The target was a DUF1659 domain-containing protein from Peribacillus.

Target sequence: MANQTLITSSLQYSVQAGLNDKNEPIFKKKTLPNVKPAATPDQLQQTAQALAGLGKFPLADVTREDVQSINA

Starting nanobody, numbered sequentially along the chain: QVQLQESGGGLVEAGGSLRLSCLGSGLNFRTGARGWFRQAPGKEREFVASIIWIFGDINYADSVKGRFTISRDNAKNTVYLQMSSLKPEDTAVYYCAGLDRNFRLVWGQGTQVTVSS

Structure prediction before any mutation:
């Protein structure tokens, strides 16, 4: 039976860095590596809010990215 | 946990310089970030500068770019704001903000900067 092993877990968030020529939002993505596998959505949201809060631009989206190997 | 202490505020004439310090305690400085914010009477607290060393980012508000420089000293767990060419509109309480080990915002008590004309 195959299993899987978590390799990396990252928090990604974006901030809105102004508008382009068409008055559409410009987003910049930031990646925080080495997120605890057990981190809850509330903890991840709080982390993104805190990091964006120390930056110049307001927080937009928050996502989590996990990479796993699939082993035989 | 994380405690932030600002110092270096005071009264200075326009055109002068001040260096603010933000000392942190109980913080793992390698994974942290610090920012400076200010609040003038009757106004909202506004962003001044930040250094987010986990991303290698340094940012300044447009109103201070070219006059203020943020830097850090890892050995002293301290972040500085070097303010030059000060103007009366820079008058405010300056606050240091940082992150604890759970990535929650922590604020200092503030230090008054007064720029006389």

All structures and binding effects were predicted computationally rather than measured.

## Design 1: I52Y

The CDR2 mutation I52Y was far inferior to the starting nanobody by the score. Ile52 had only grazed target Leu51, Leu54 and Gly55. The tyrosine variant could not be placed reliably on the target, so its contacts offered no explanation.

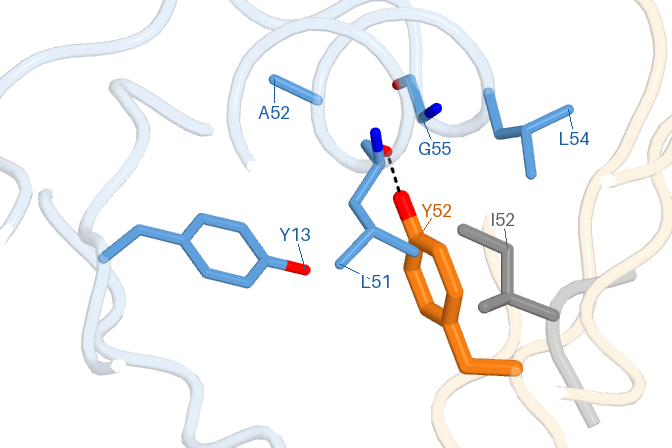
I52Y beside target Tyr13, Leu51, Ala52, Leu54 and Gly55, with the old side chain gray, the new one orange and target residues blue. The close-ups each come from a single predicted structure, whose polar contacts are dashed; some don't hold up in repeat predictions, and the text doesn't count them.

## Design 2: A33Y

A33Y, in CDR1, was predicted to be severely damaging. Ala33 had lain at the edge of contact with target Leu54, and the variant gave no dependable binding geometry. An aromatic ring probably needed more room than this site offered.

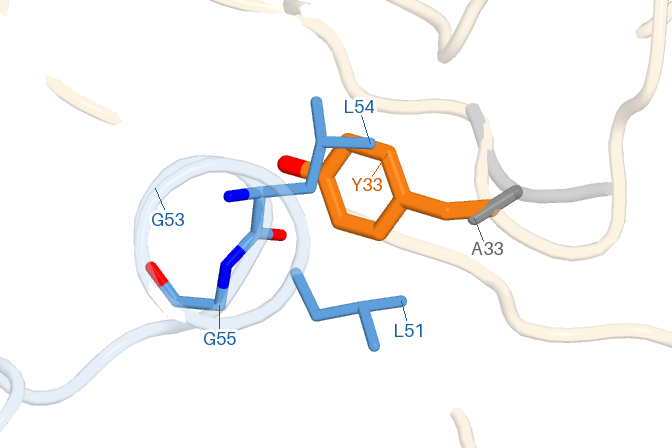
A33Y overlaid on the earlier pose, with target Leu51, Gly53, Leu54 and Gly55.

## Design 3: S50E

With S50E in CDR2, the modelled interaction became weaker. Ser50 had hydrogen-bonded to the backbone of target Leu54, whereas the variant's placement was uncertain. A longer, charged side chain may have been hard to accommodate so close to the target backbone.

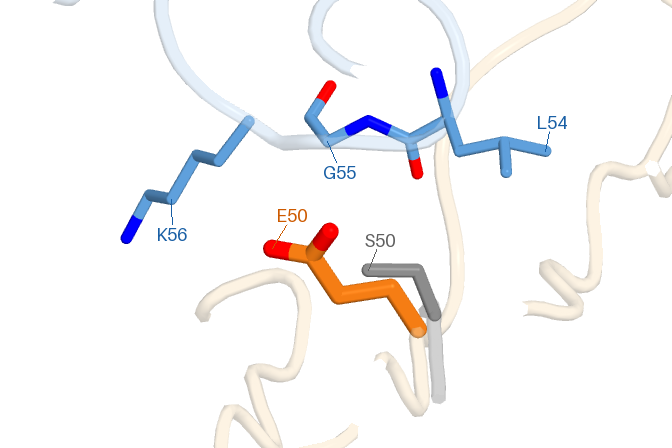
S50E with target Leu54, Gly55 and Lys56.

## Design 4: L105I

The CDR3 mutation L105I was expected to enhance affinity, and this design became the current lead. Leu105 had rested against target Leu54; isoleucine kept that contact and also reached Ala50 and Gly53. Branching nearer the backbone appeared to fit this face of the target helix better while preserving hydrophobicity.

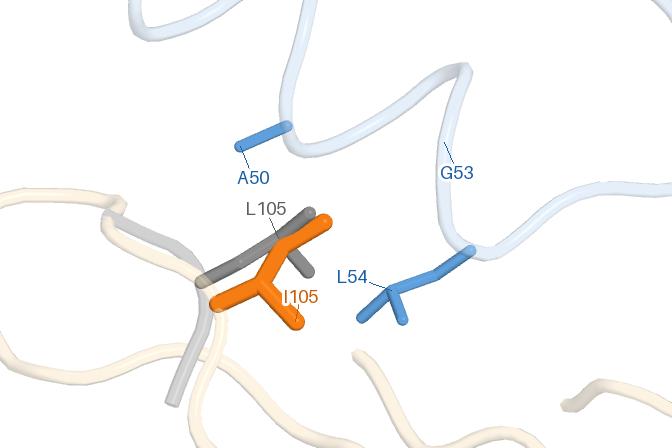
L105I with target Ala50, Gly53 and Leu54.

## Design 5: N59F

Adding N59F to CDR2 of the current lead had a negative predicted effect. Asn59 had lain against target Lys56, and phenylalanine spread across Gly55, Lys56 and Phe57. The broader contact did not explain the loss, although a small polar residue may better suit this loop.

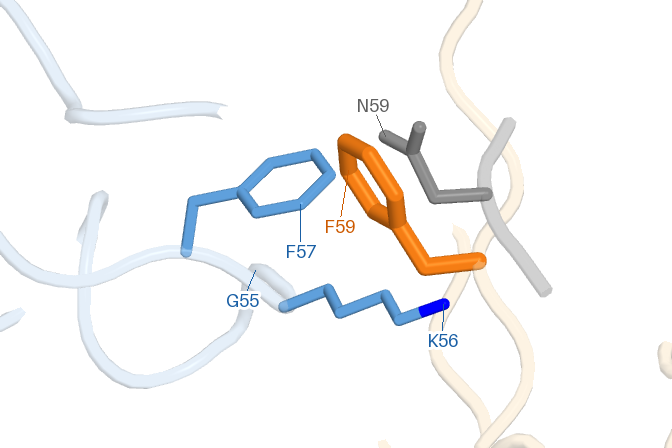
N59F with target Gly55, Lys56 and Phe57.

## Design 6: I52Y

I52Y, now made alongside L105I, was superior by the score and was carried forward. Where Ile52 had only brushed target Leu51, tyrosine hydrogen-bonded to the backbones of Leu51 and Gly55 and packed against both residues and Leu54. A ring tipped with a hydroxyl plausibly suited the helix end, where nonpolar side chains adjoin available backbone groups.

Elsewhere, binder Phe103 replaced Asn102 in forming a backbone hydrogen bond to target Gln46. Binder Ser50 lost its bond to target Leu54, and binder Phe55 left target Thr31. The contrast with design 1 suggested a dependence on L105I, for reasons the contacts did not reveal.

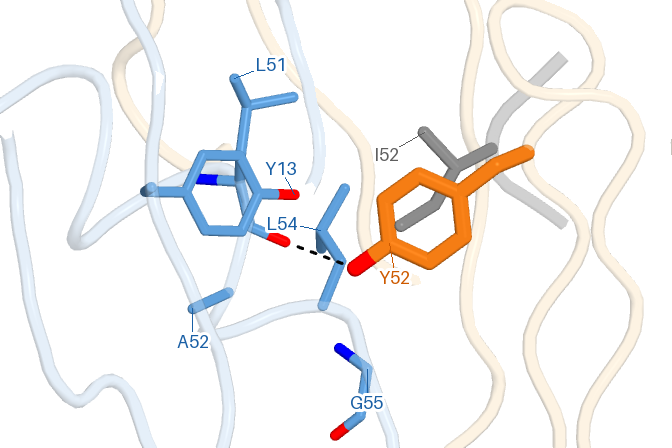
I52Y with target Tyr13, Leu51, Ala52, Leu54 and Gly55.

## Design 7: F55S+D57E

The CDR2 pair F55S+D57E was expected to reduce affinity sharply. Phe55 had packed against target Tyr13 and Lys30, but serine made no lasting contact, while Glu57 preserved the salt bridge from Asp57 to Lys30. Target Leu54 lost its packing with binder Tyr52, although it gained contact with binder Ala33 and regained the Ser50 hydrogen bond. Removal of the aromatic ring seemed the likelier cause, but neither mutation was tested alone.

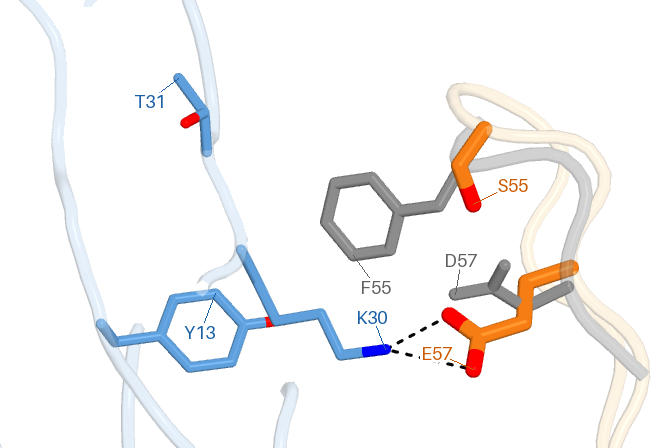
F55S+D57E with target Tyr13, Lys30 and Thr31.

## Design 8: A33V+A97V

The modelled interaction became much weaker with A33V+A97V, in CDR1 and CDR3. Both alanines had sat just within reach of target Leu54, and the variant yielded no trustworthy complex. Crowding around that leucine would also fit the A33Y result, although either valine could have been responsible here.

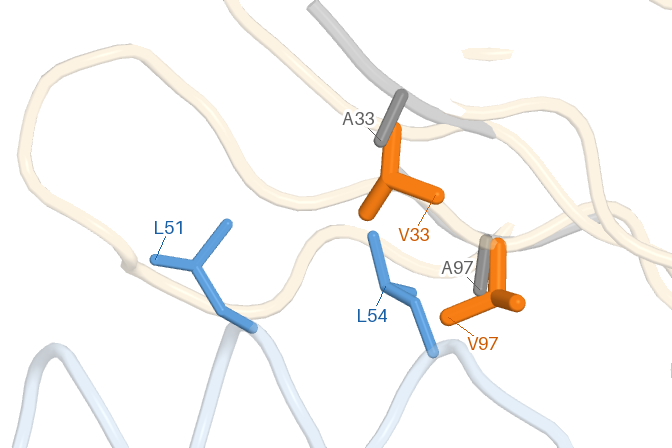
A33V+A97V overlaid on the earlier pose, with target Leu51 and Leu54.

## Design 9: N59L

N59L, in CDR2, had a strongly negative predicted effect. Leucine gave up the asparagine's contact with target Lys56 without finding a stable replacement, and the backbone bond from binder Phe103 to target Gln46 disappeared. Together with N59F, this suggested that the position favored a polar amide over a hydrophobic group.

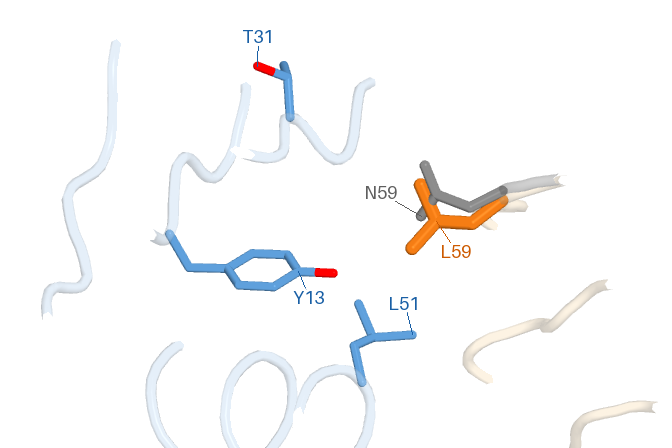
N59L, with the earlier binder overlaid on the new pose, and target Tyr13, Thr31 and Leu51.

## Design 10: G35W

By the score, the CDR1 mutation G35W was far inferior to the current lead. Gly35 had made marginal contact with target Leu54, and no reliable arrangement emerged with tryptophan. The large indole probably intruded on space needed by that leucine or by neighboring binder residues.

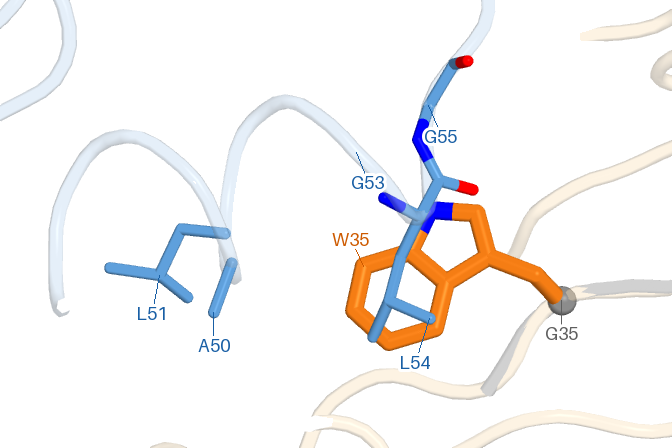
G35W overlaid on the earlier pose, with target Ala50, Leu51, Gly53, Leu54 and Gly55.

## Design 11: L99F+I105R

L99F+I105R, both in CDR3, was predicted to be highly damaging. Leu99 had covered target Ala50, Leu51 and Leu54, and Ile105 had covered Ala50, Gly53 and Leu54. The variant could not be positioned with confidence. Extra bulk, a charge against this nonpolar helix face, or both may have disrupted the fit.

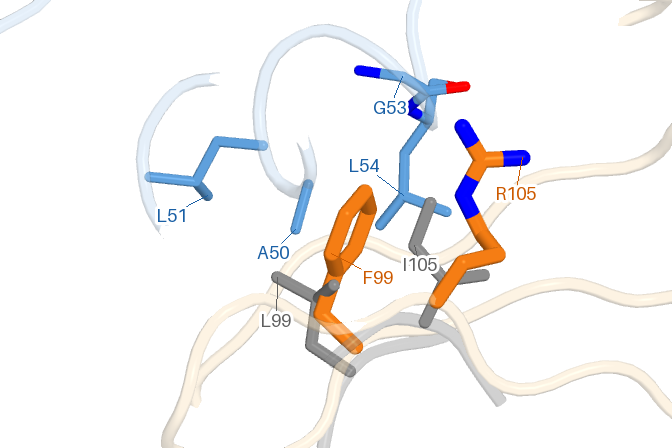
L99F+I105R overlaid on the earlier pose, with target Ala50, Leu51, Gly53 and Leu54.

## Design 12: F29S+W53E

F29S+W53E, in CDR1 and CDR2, was predicted to be advantageous, and both mutations joined the current lead. Neither position held a persistent target contact before or after. However, binder Arg30 gained a hydrogen bond to the backbone of target Pro33, and binder Thr31 settled against target Leu51. Exchanging aromatic residues for polar ones may have let CDR1 shift, but the individual contributions were unresolved.

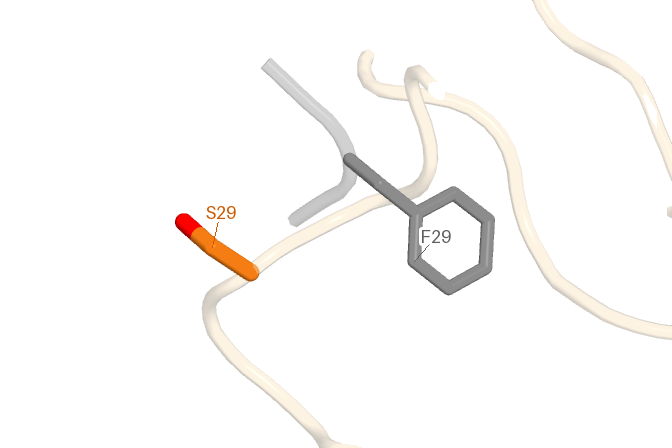
F29S, with the earlier binder overlaid on the new pose and no target residue near enough to draw.

## Design 13: F103Y

F103Y, in CDR3, left the modelled interaction essentially unchanged and was not retained. Like phenylalanine, tyrosine lay against target Leu32 and Thr47 and kept the backbone hydrogen bond to Gln46, so the hydroxyl apparently added little. Binder Lys65 also came near the similarly charged target Lys56.

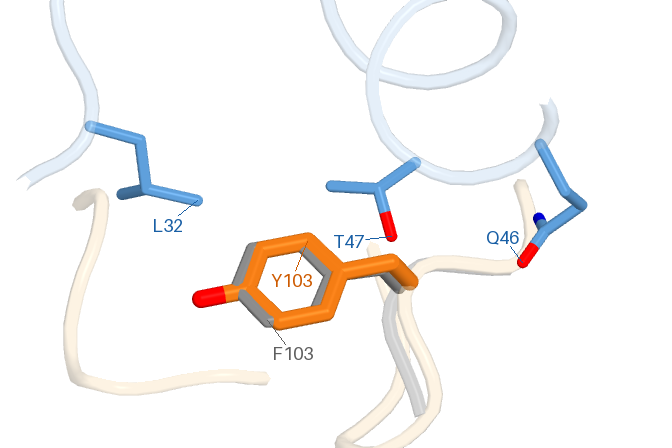
F103Y with target Leu32, Gln46 and Thr47.

## Design 14: R34I

The predicted effect of R34I in CDR1 was neutral, and the current lead stood. Arginine and isoleucine each only skimmed target Leu54, suggesting that this side chain contributed little to the interface. Binder Lys65 again approached target Lys56.

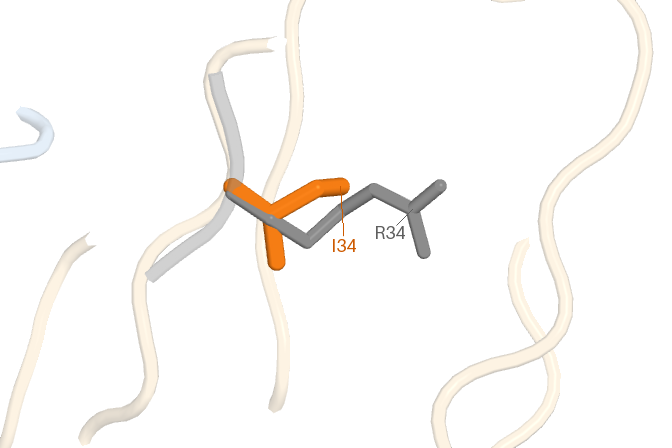
R34I, with no target residue near enough to draw.

## Design 15: I54T

The CDR2 mutation I54T was expected to reduce affinity. Binder Ile54 had lightly touched target Leu32 and Pro33, whereas threonine maintained no contact. Even this peripheral hydrophobic contact may have been useful, or isoleucine may have helped shape its own loop.

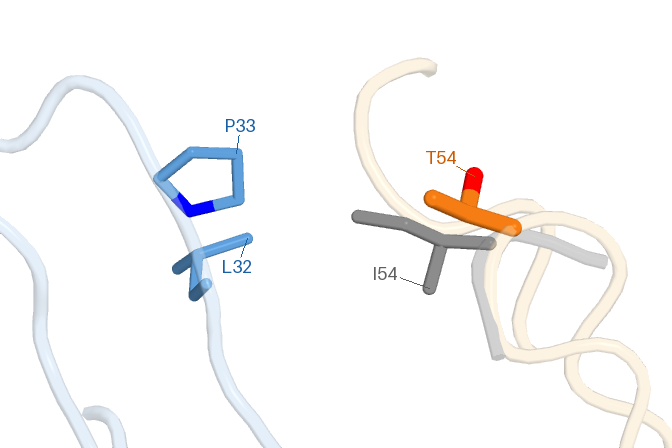
I54T with target Leu32 and Pro33.

## Design 16: N102S+F103Y

The CDR3 pair N102S+F103Y was predicted to be tolerated, with no clear gain, and was not adopted. Ser102, like Asn102, hardly reached target Gln46. Tyr103 again preserved the packing against target Leu32 and Thr47 and the backbone bond to Gln46, consistent with either ring serving there.

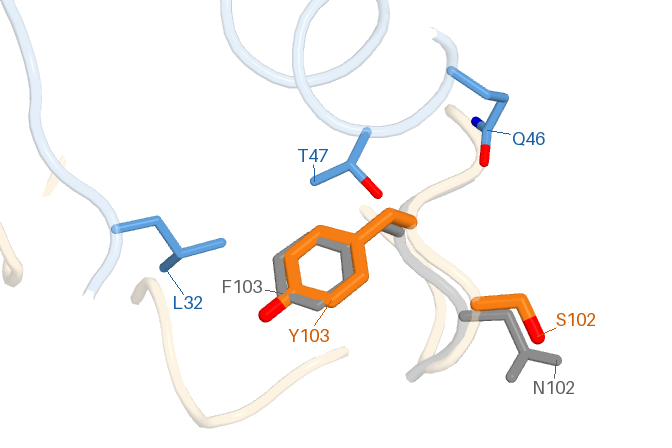
N102S+F103Y with target Leu32, Gln46 and Thr47.

## Design 17: I105V

I105V, in CDR3, was about level with the current lead by the score, and isoleucine was kept. The shorter valine retained contact with target Ala50 but lost Gly53 and Leu54, while binder Lys65 drew near target Lys56. Because valine and isoleucine both branch at the beta carbon, that shape may have mattered more than reach.

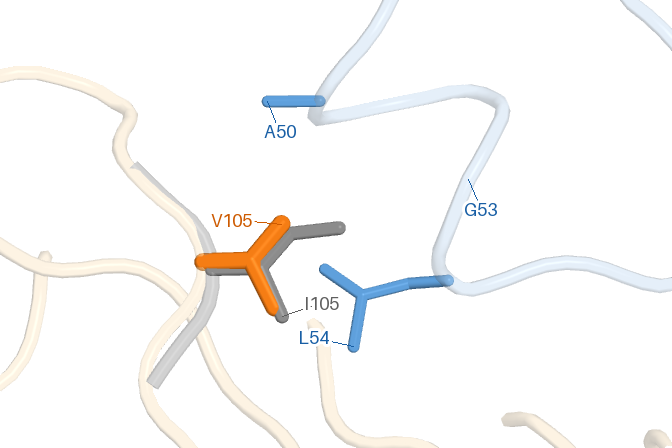
I105V with target Ala50, Gly53 and Leu54.

## Final design and target preferences

The best design carried F29S+I52Y+W53E+L105I. It was far superior to the starting nanobody by the score, and its interface was predicted with confidence.

Final sequence: QVQLQESGGGLVEAGGSLRLSCLGSGLNSRTGARGWFRQAPGKEREFVASIYEIFGDINYADSVKGRFTISRDNAKNTVYLQMSSLKPEDTAVYYCAGLDRNFRIVWGQGTQVTVSS

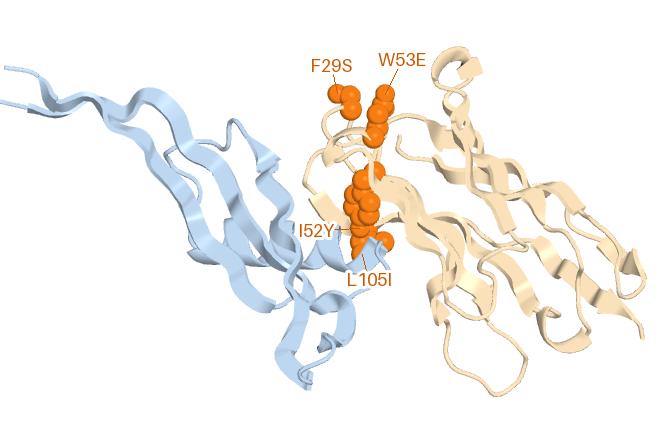
The final complex, with the target pale blue, the binder pale orange and side chains differing from the start as orange spheres.

The predictions favored hydrophobic coverage of the target helix at Ala50, Leu51 and Leu54, supplied by binder Leu99, framework Phe37 and a beta-branched residue at 105. With Ile105 present, binder Tyr52 added packing and hydrogen bonds to the target backbone. Aromatic residues flanked this core: binder Phe55 met target Tyr13 and Lys30, and phenylalanine or tyrosine at 103 met target Leu32 and Thr47.

Binder Asp57 and Asp62 formed salt bridges with target Lys30 and Lys56, respectively, and Lys56 also engaged binder Phe47, Asn59 and the Tyr60 backbone. Away from direct contact, binder Ser29 and Glu53 were favored as a pair.

The predictions argued against large rings at binder positions 33 and 35, glutamate at 50, threonine at 54 and hydrophobic replacements for Asn59. They also disfavored A33V+A97V, F55S+D57E and L99F+I105R as combinations. Overall, they favored a close but uncrowded nonpolar fit around target Leu54, bordered by aromatic contacts and acidic partners for the target's lysines.